Scientist: The target is an MI domain-containing protein from Puccinia graminis f. sp. tritici: MKTDEISDEQAKRAVKSRVDEFFHVRSVAEAFASFVSLSQTRHHQLIHSLVEKTLEKKAADVNLTASLFQHLVKENIVPLDIFLKGFTPVIEQLDDTSIDVRFAYEFTGKLLKAAGLAEKEVAELAQKIDTEMLDQAAKRLLDGFKSAALQ

The starting minibinder is: SIELYRFQIKFLRRLVKRLAKLAKGLSGPEREEVEEIIRILQQIILRLREELAAAEEAAEAAEEAEEHQ

The two are predicted to dock like this:
């Protein structure tokens, strides 16, 4: 894999390009190769951007991203700690996002399941949601996770 | 109506966050009064989220019915 020799600005452009191509091309195999070609130190940025962009899309796009995450897990490309690092900023803003994105909790729950998280790990992430009603938000995320069906 | 619910929820959440910050600098009866206001606002936010969800569900149902005509 490439070393972490690119600037933060170059990394943002590389991440954006890969994410845009993913939703355009819609091939998990090509996305996997593209993901692996980026330095491992930047993988959390790819995860973050994929989750963030997917939440504003439709169920078919969520299924597409879930399929990529399942493949990354199957091939041991992205370890749990990197998924957690990528998801965390999205989780923190999830309650705000849900005001404008009706299925934000359900979509996030599905992506967490696709990333191979256990219920305990999802519960721990849910405590990071920035909200005035944490018990309700955590329940919404866990319900979305438990009800998610992977292809 | 959906956009109005979204605006109201966002506005009230910002207000709750500012009141929570204010309460941290207060004590005794003044803090208790602000915290009571926060609880009331949280109940209003919850009701608005329920109404938003109902409005979104109704809009989705109407769109599906039109597609099948």
């Amino acid at each position: 894999m490439k070393t972490d020799e690119i600037s933060d600005e170059q990394a943002k452009r590389a991440v954006k390009s890969r994410v845009d191509e993913f939703f355009h091309v819609r091939s998990v195999a090509e996305a996997f190769a593209s993901f692996v070609s980026l330095s491992q130190t930047r993988h959390h940025q790819l995860i973050h951007s994929l989750v963030e962009k997917t939440l504003e899309k439709k169920a078919a796009d969520v299924n597409l991203t879930a399929s990529l995450f399942q493949h990354l897990v199957k091939e041991n490309i992205v370890p749990l700690d990197i998924f957690l690092k990528g998801f965390t900023p999205v989780i923190e803003q999830l309650d705000d996002t849900s005001i404008d994105v009706r299925f934000a909790y359900e979509f996030t729950g599905k992506l967490l399941k696709a990333a191979g998280l256990a219920e305990k790990e999802v519960a721990e992430l849910a405590q990071k949601i920035d909200t005035e009603m944490l018990d309700q938000a955590a329940k919404r995320l866990l319900d979305g996770f438990k009800s998610a069906a992977l292809q | 109506s959906i956009e109005l619910y979204r605006f109201q929820i966002k506005f009230l959440r910002r207000l709750v966050k500012r009141l929570a910050k204010l309460a941290k600098g207060l004590s005794g009866p003044e803090r208790e009064e602000v915290e009571e206001i926060i609880r009331i606002l949280q109940q209003i936010i919850l009701r608005l989220r329920e109404e938003l969800a109902a409005a979104e569900e109704a809009a989705e149902a109407a769109e599906e019915a039109e597609e099948h005509q």

All structures and binding outcomes here are computer predictions, not measurements.

Is R6K+R13I something I'd regret ordering?

Colleague: No, predicted binding improves, so it becomes the working design. On the binder's first helix, Lys6 still touches target Ile99 but lacks arginine's hydrogen bond to its backbone. Ile13 trades salt bridges with target Asp95, Asp96 and Glu132 for contact with Ile99, while binder Leu46 gains target Met133. Better nonpolar contact may outweigh the lost polar bonds.

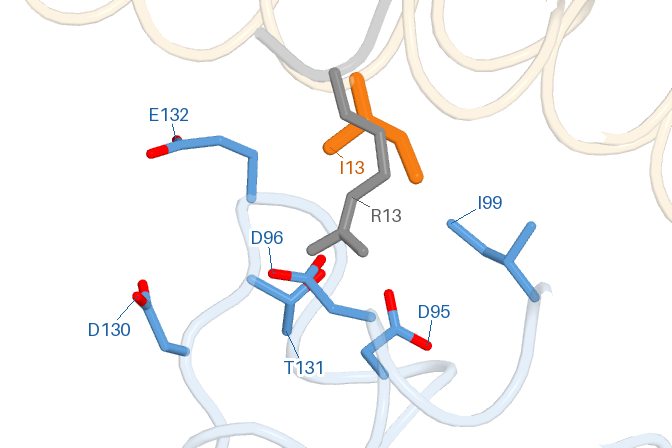
R13I near target Asp95, Asp96, Ile99 and Glu132, with the old side chain gray, the new one orange and target residues blue. Dashes in these pictures mark polar contacts in a single prediction; the text follows the consensus of the predictions, so the two can differ.

Scientist: After K10R+L46D+E56Q, does it bind more or less avidly?

Colleague: Less avidly, the predictions say. Binder Arg10 adds a salt bridge to target Asp96, and Gln56 stays against target Arg102. But on the second helix, Asp46 abandons target Met133 and Gln136 to pair with Arg140. Losing leucine's nonpolar contact may be the cost.

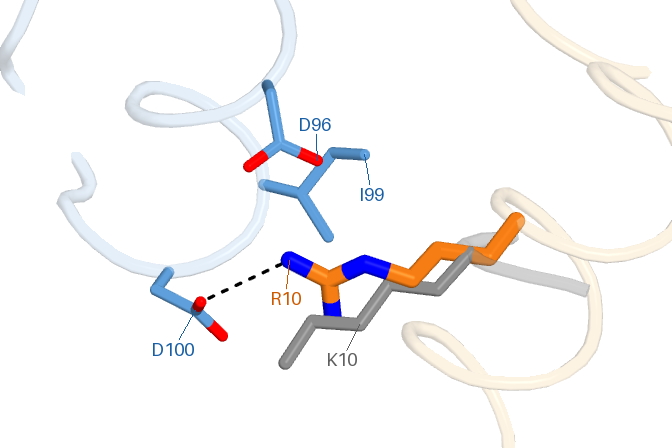
K10R beside target Asp96, Ile99 and Asp100.

Scientist: Explain briefly how K6A+K17E+E56K affects binding.

Colleague: It erodes predicted binding severely, leaving no reliable docked structure. Ala6 shortens a side chain that touches target Ile99. The charge reversals plausibly create repulsion, since binder Lys17 pairs with target Asp96 and Glu56 lies against target Arg102.

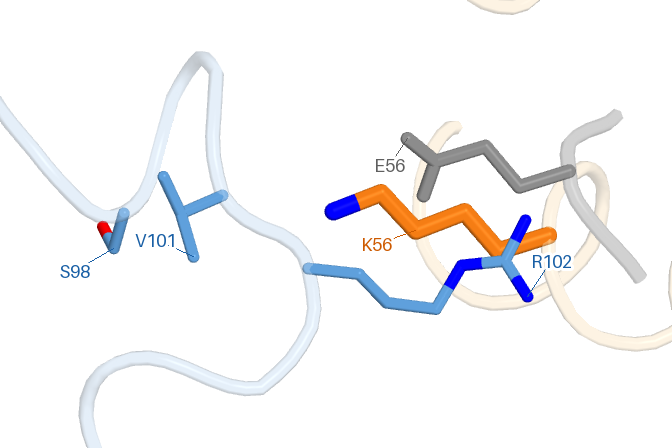
E56K with target Ser98, Val101 and Arg102.

Scientist: Does K10S+L46G+E60M improve, impair or maintain binding?

Colleague: It likely impairs it greatly; the model cannot place the binder with confidence. The changes remove Lys10's contacts with target Ile99 and Asp100, Leu46's with target Met133 and Gln136, and Glu60's salt bridge to target Arg102. Glycine may also loosen the helix.

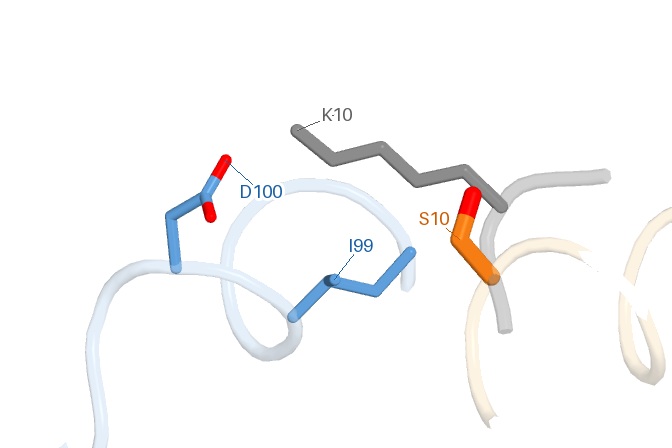
K10S near target Ile99 and Asp100.

Scientist: Would I regret ordering K10R+Q42K+A53D?

Colleague: No, computed binding improves, and this is the new working design. Binder Arg10 bridges both target Asp96 and Asp100, and Lys6 gains a bridge to Asp100. On the second helix, Lys42 keeps a hydrogen bond to target Glu132's backbone and adds contact with that residue, while Asp53 pairs with target Arg102, where alanine has no steady partner. Each new charge complements its neighbor, though their contributions can't be separated.

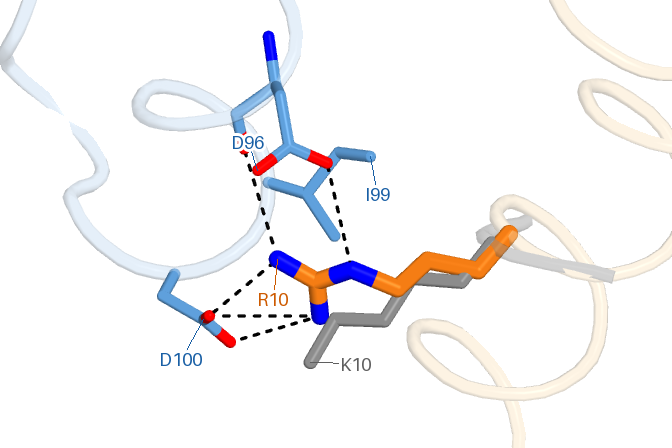
K10R with target Asp96, Ile99 and Asp100.

Scientist: Does it bind more or less avidly after V16Y+D53Y+E60G?

Colleague: Far less avidly in the model, and the binder shifts. Its Tyr16 meets target Met133 instead of Glu132. Tyr53 touches target Arg102 and hydrogen-bonds to Ser98's backbone, but both salt bridges to Arg102, from binder positions 53 and 60, vanish. Binder Lys6 and Arg10 also leave target Ile99. The aromatic contacts apparently don't compensate.

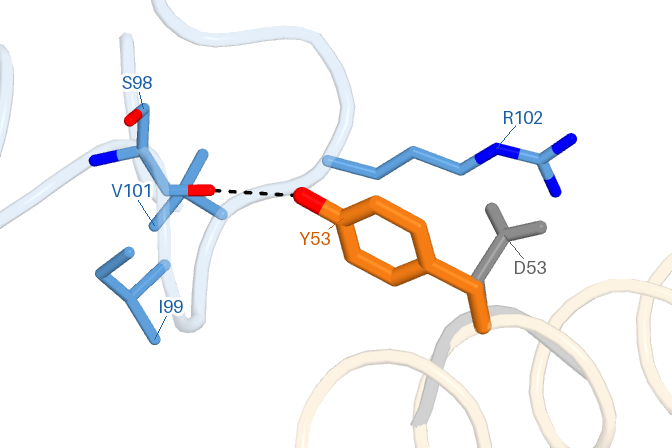
D53Y near target Ser98, Ile99 and Arg102, with the old binder laid onto the new pose.

Scientist: What does V16M+R49Q+E56A do?

Colleague: It sharply erodes predicted binding, with no dependable pose. In the working design, Val16 touches target Glu132 and Glu56 touches target Arg102. Binder Arg49 forms a salt bridge with target Asp95 and hydrogen-bonds to its backbone and to Ser98. Shorter, neutral glutamine probably can't sustain that network.

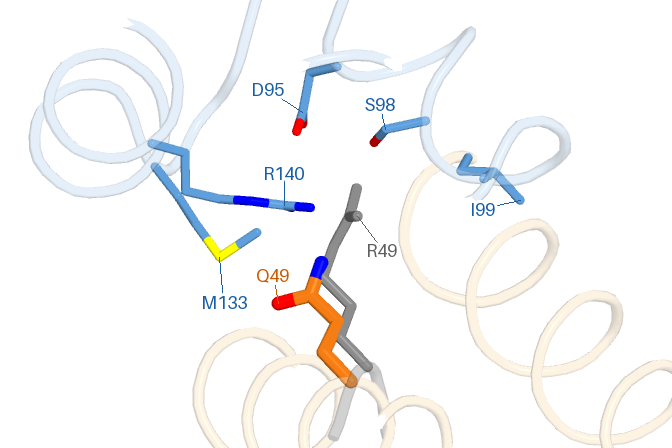
R49Q near target Asp95, Ser98 and Arg140.

Scientist: What's your estimate for L52V+D53H+E57Y?

Colleague: It likely impairs binding. Binder Val52, like leucine, only grazes target Ile99. His53 and Tyr57 both lie against target Arg102, but position 53's salt bridge and Glu56's contact with it disappear. I infer that this loop arginine prefers an acid to a ring.

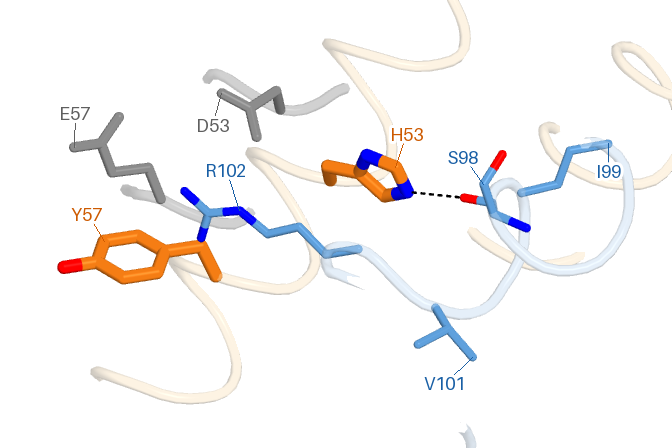
D53H+E57Y around target Ser98, Val101 and Arg102.

Scientist: Is K42L+R49F+E56Y an order I'd regret?

Colleague: Probably; predicted binding gets much worse. Binder Leu42 keeps target Met133 but loses the backbone hydrogen bond to Glu132. Phe49 touches target Ile99 instead of bonding to Asp95 and Ser98, and Tyr56 stays against target Arg102. Hydrophobic bulk seems a poor replacement for those polar bonds.

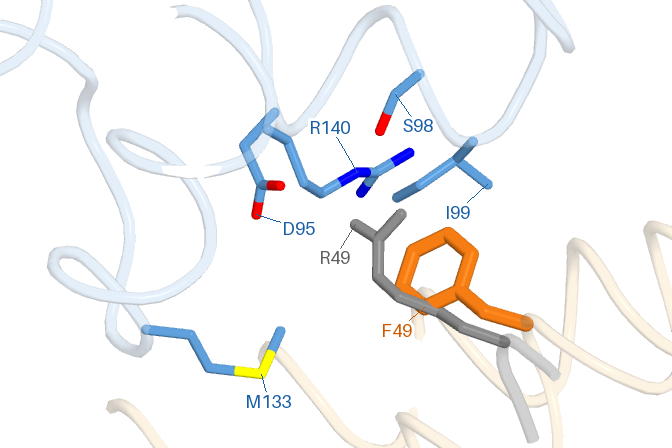
R49F with target Asp95, Ser98 and Ile99.

Scientist: With R10K+K42L+E57D, is binding more or less avid?

Colleague: Less avid, as modelled. Binder Lys10 retains target Asp100 but loses Asp96, Lys6 loses its bridge to Asp100, and Leu42 again gives up target Glu132. Binder Asp57 and Glu56 gain salt bridges to target Arg102, apparently too little to offset those losses.

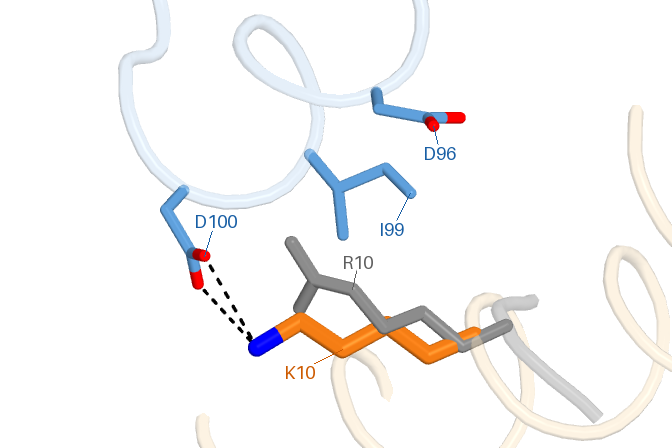
R10K beside target Asp96, Ile99 and Asp100.

Scientist: How does A20L+E57A+E60D change binding?

Colleague: It leaves predicted binding about as is, so the working design stays. Leu20, on the first helix, makes fuller contact with target Glu132. Binder position 57 only brushes target Arg102 either way, and Asp60 preserves the salt bridge to it, suggesting either acid can serve there.

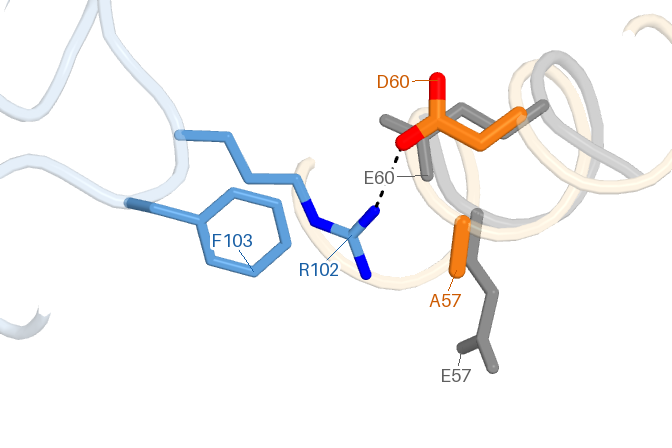
E60D+E57A near target Arg102 and Phe103.

Scientist: Would E56Q+A65R improve, impair or maintain it?

Colleague: It likely maintains binding and isn't carried forward. Binder Gln56 rests against target Arg102 as glutamate does, so that charge seems dispensable. Position 65, near the binder's C-terminus, has no steady target contact with either side chain.

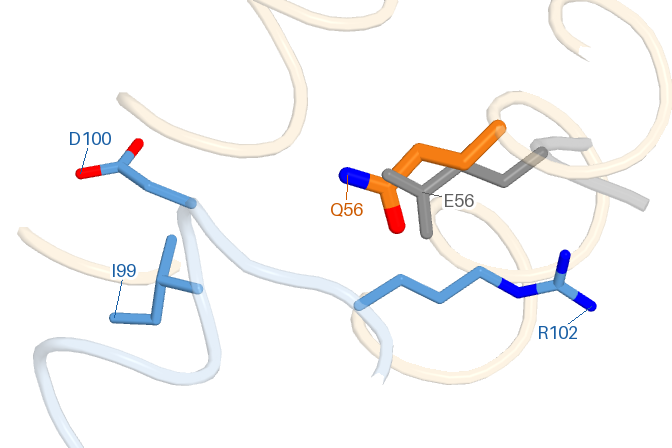
E56Q with target Ile99, Asp100 and Arg102.

Scientist: Would I be sorry to order A20K+H68N?

Colleague: Not really; computed binding is about unchanged, and the working design stands. Binder Lys20 forms a salt bridge with target Glu132, which alanine scarcely reaches, and position 68 has no lasting contact before or after. The contacts don't explain why the new bridge brings no gain.

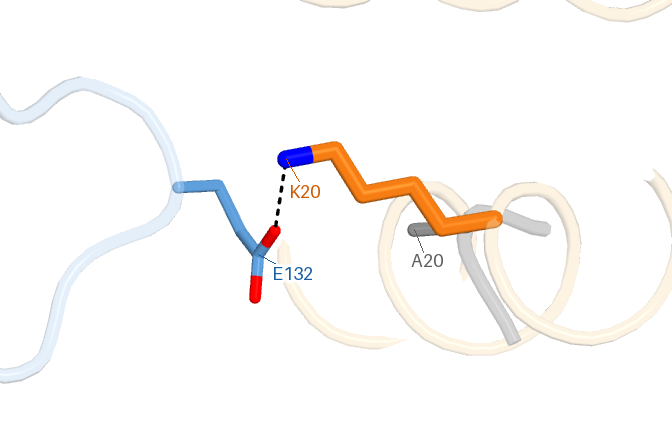
A20K beside target Glu132.

Scientist: More or less avid after A20G+R49Q+E60D?

Colleague: Much less avid by prediction, with no trustworthy placement. Binder Ala20 has little contact to lose, though glycine may weaken its helix, and Asp60 is tolerated in an earlier round. That points toward the loss of Arg49's bonds to target Asp95 and Ser98.

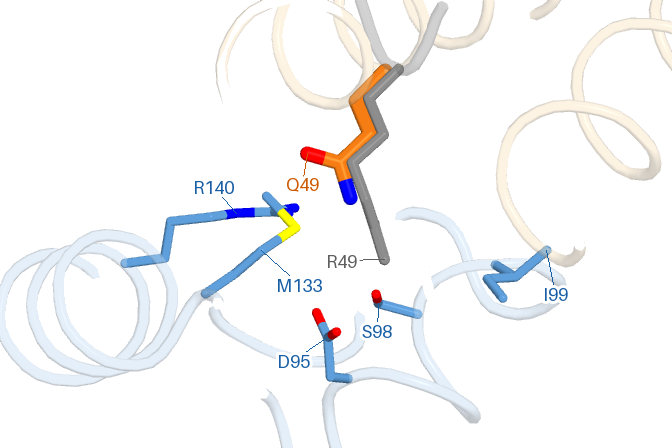
R49Q among target Asp95, Ser98 and Ile99.

Scientist: Briefly, what does R49W+D53W+E60Q do to binding?

Colleague: It erodes it heavily in the model. Binder Trp49 lies against target Ser98 and Ile99, Trp53 against target Arg140, and Gln60 hardly reaches target Arg102. All three original salt bridges, one to Asp95 and two to Arg102, are gone, and large rings seem unable to replace them.

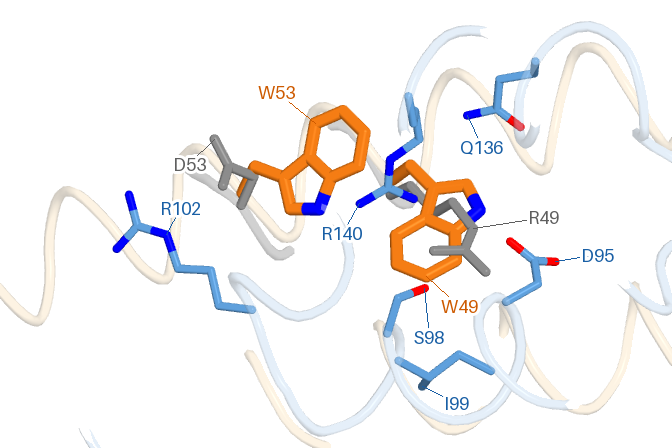
R49W+D53W near target Asp95, Ser98, Arg102 and Arg140.

Scientist: Estimate the effect of R10D+L46R.

Colleague: It likely impairs binding severely, and no convincing complex emerges. Binder Asp10 puts an acid where arginine pairs with target Asp96 and Asp100, inviting repulsion. Arg46 brings charge to leucine's spot against target Met133 and Gln136. Either could be responsible.

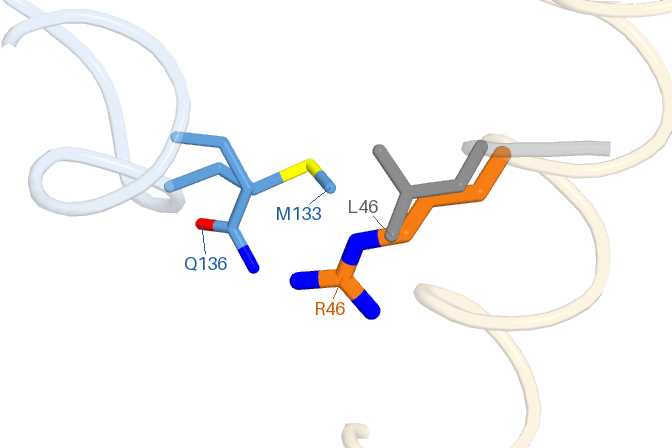
L46R near target Met133 and Gln136, with the variant laid onto the earlier design's pose.

Scientist: Is I13M+A20K+E56Q something I'd regret ordering?

Colleague: No, predicted binding improves, making it the working design. Binder Ile13 only skims target Ile99, whereas the longer, flexible Met13 reaches loop residues Glu132 and Met133. Lys20 forms a salt bridge and a backbone hydrogen bond with target Glu132, though Lys42 loses some contact there. Gln56 stays against target Arg102. Since A20K and E56Q each appear in neutral rounds, Met13 plausibly matters, perhaps together with Lys20.

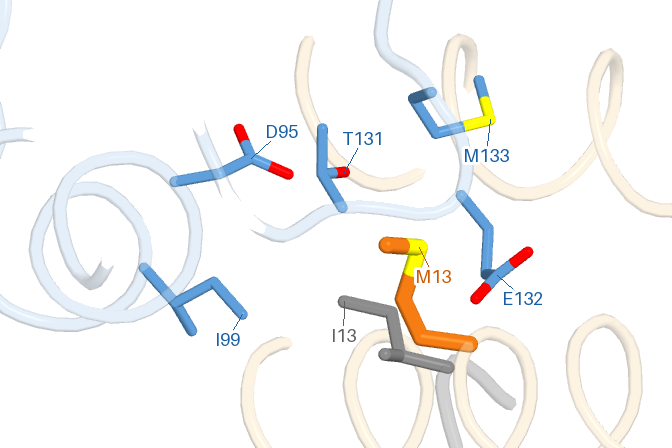
I13M with target Ile99, Glu132 and Met133.

Scientist: Which design is best overall?

Colleague: That one, which carries R6K+K10R+R13M+A20K+Q42K+A53D+E56Q relative to the start. It is predicted to bind far better, with a confidently modelled interface.

Its sequence is: SIELYKFQIRFLMRLVKRLKKLAKGLSGPEREEVEEIIRILKQIILRLREELDAAQEAAEAAEEAEEHQ

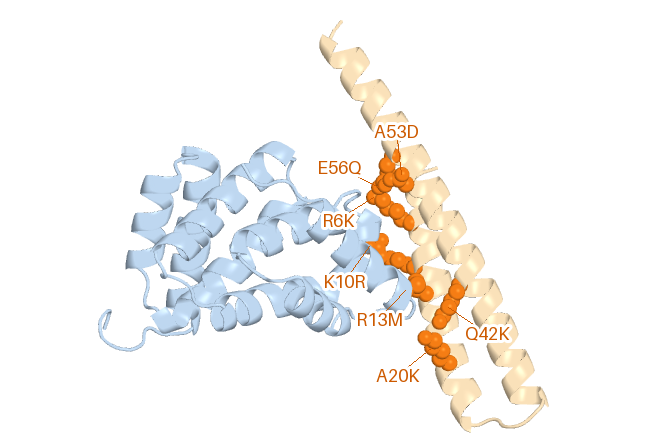
The final complex, with the target pale blue, the binder pale orange and side chains that differ from the start as orange spheres.

Scientist: So what does this target want from a binder?

Colleague: The predictions favor matched charges around nonpolar contacts, though every round combines changes, so individual preferences are inferences. The target's acidic helix suits Lys6 and Arg10 facing Asp100 and Asp96, and Arg49 facing Asp95 and Ser98. Every variant replacing Arg49 fares far worse, even though that arginine sits near the like-charged target Arg140.

Target Ile99 takes nonpolar contact from binder Ile9, Leu52 and the stems of Lys6 and Arg10. Target Met133 suits Met13, Ile45 and Leu46, while neighboring Glu132 takes Val16 alongside lysines at 17, 20 and 42. Target Arg102 favors acids at binder positions 53 and 60, with more latitude at 56 and 57.

The predictions argue against reversing charges opposite these sites, exchanging salt bridges for aromatic rings, replacing Lys42 with leucine, and putting a charge or glycine at binder position 46.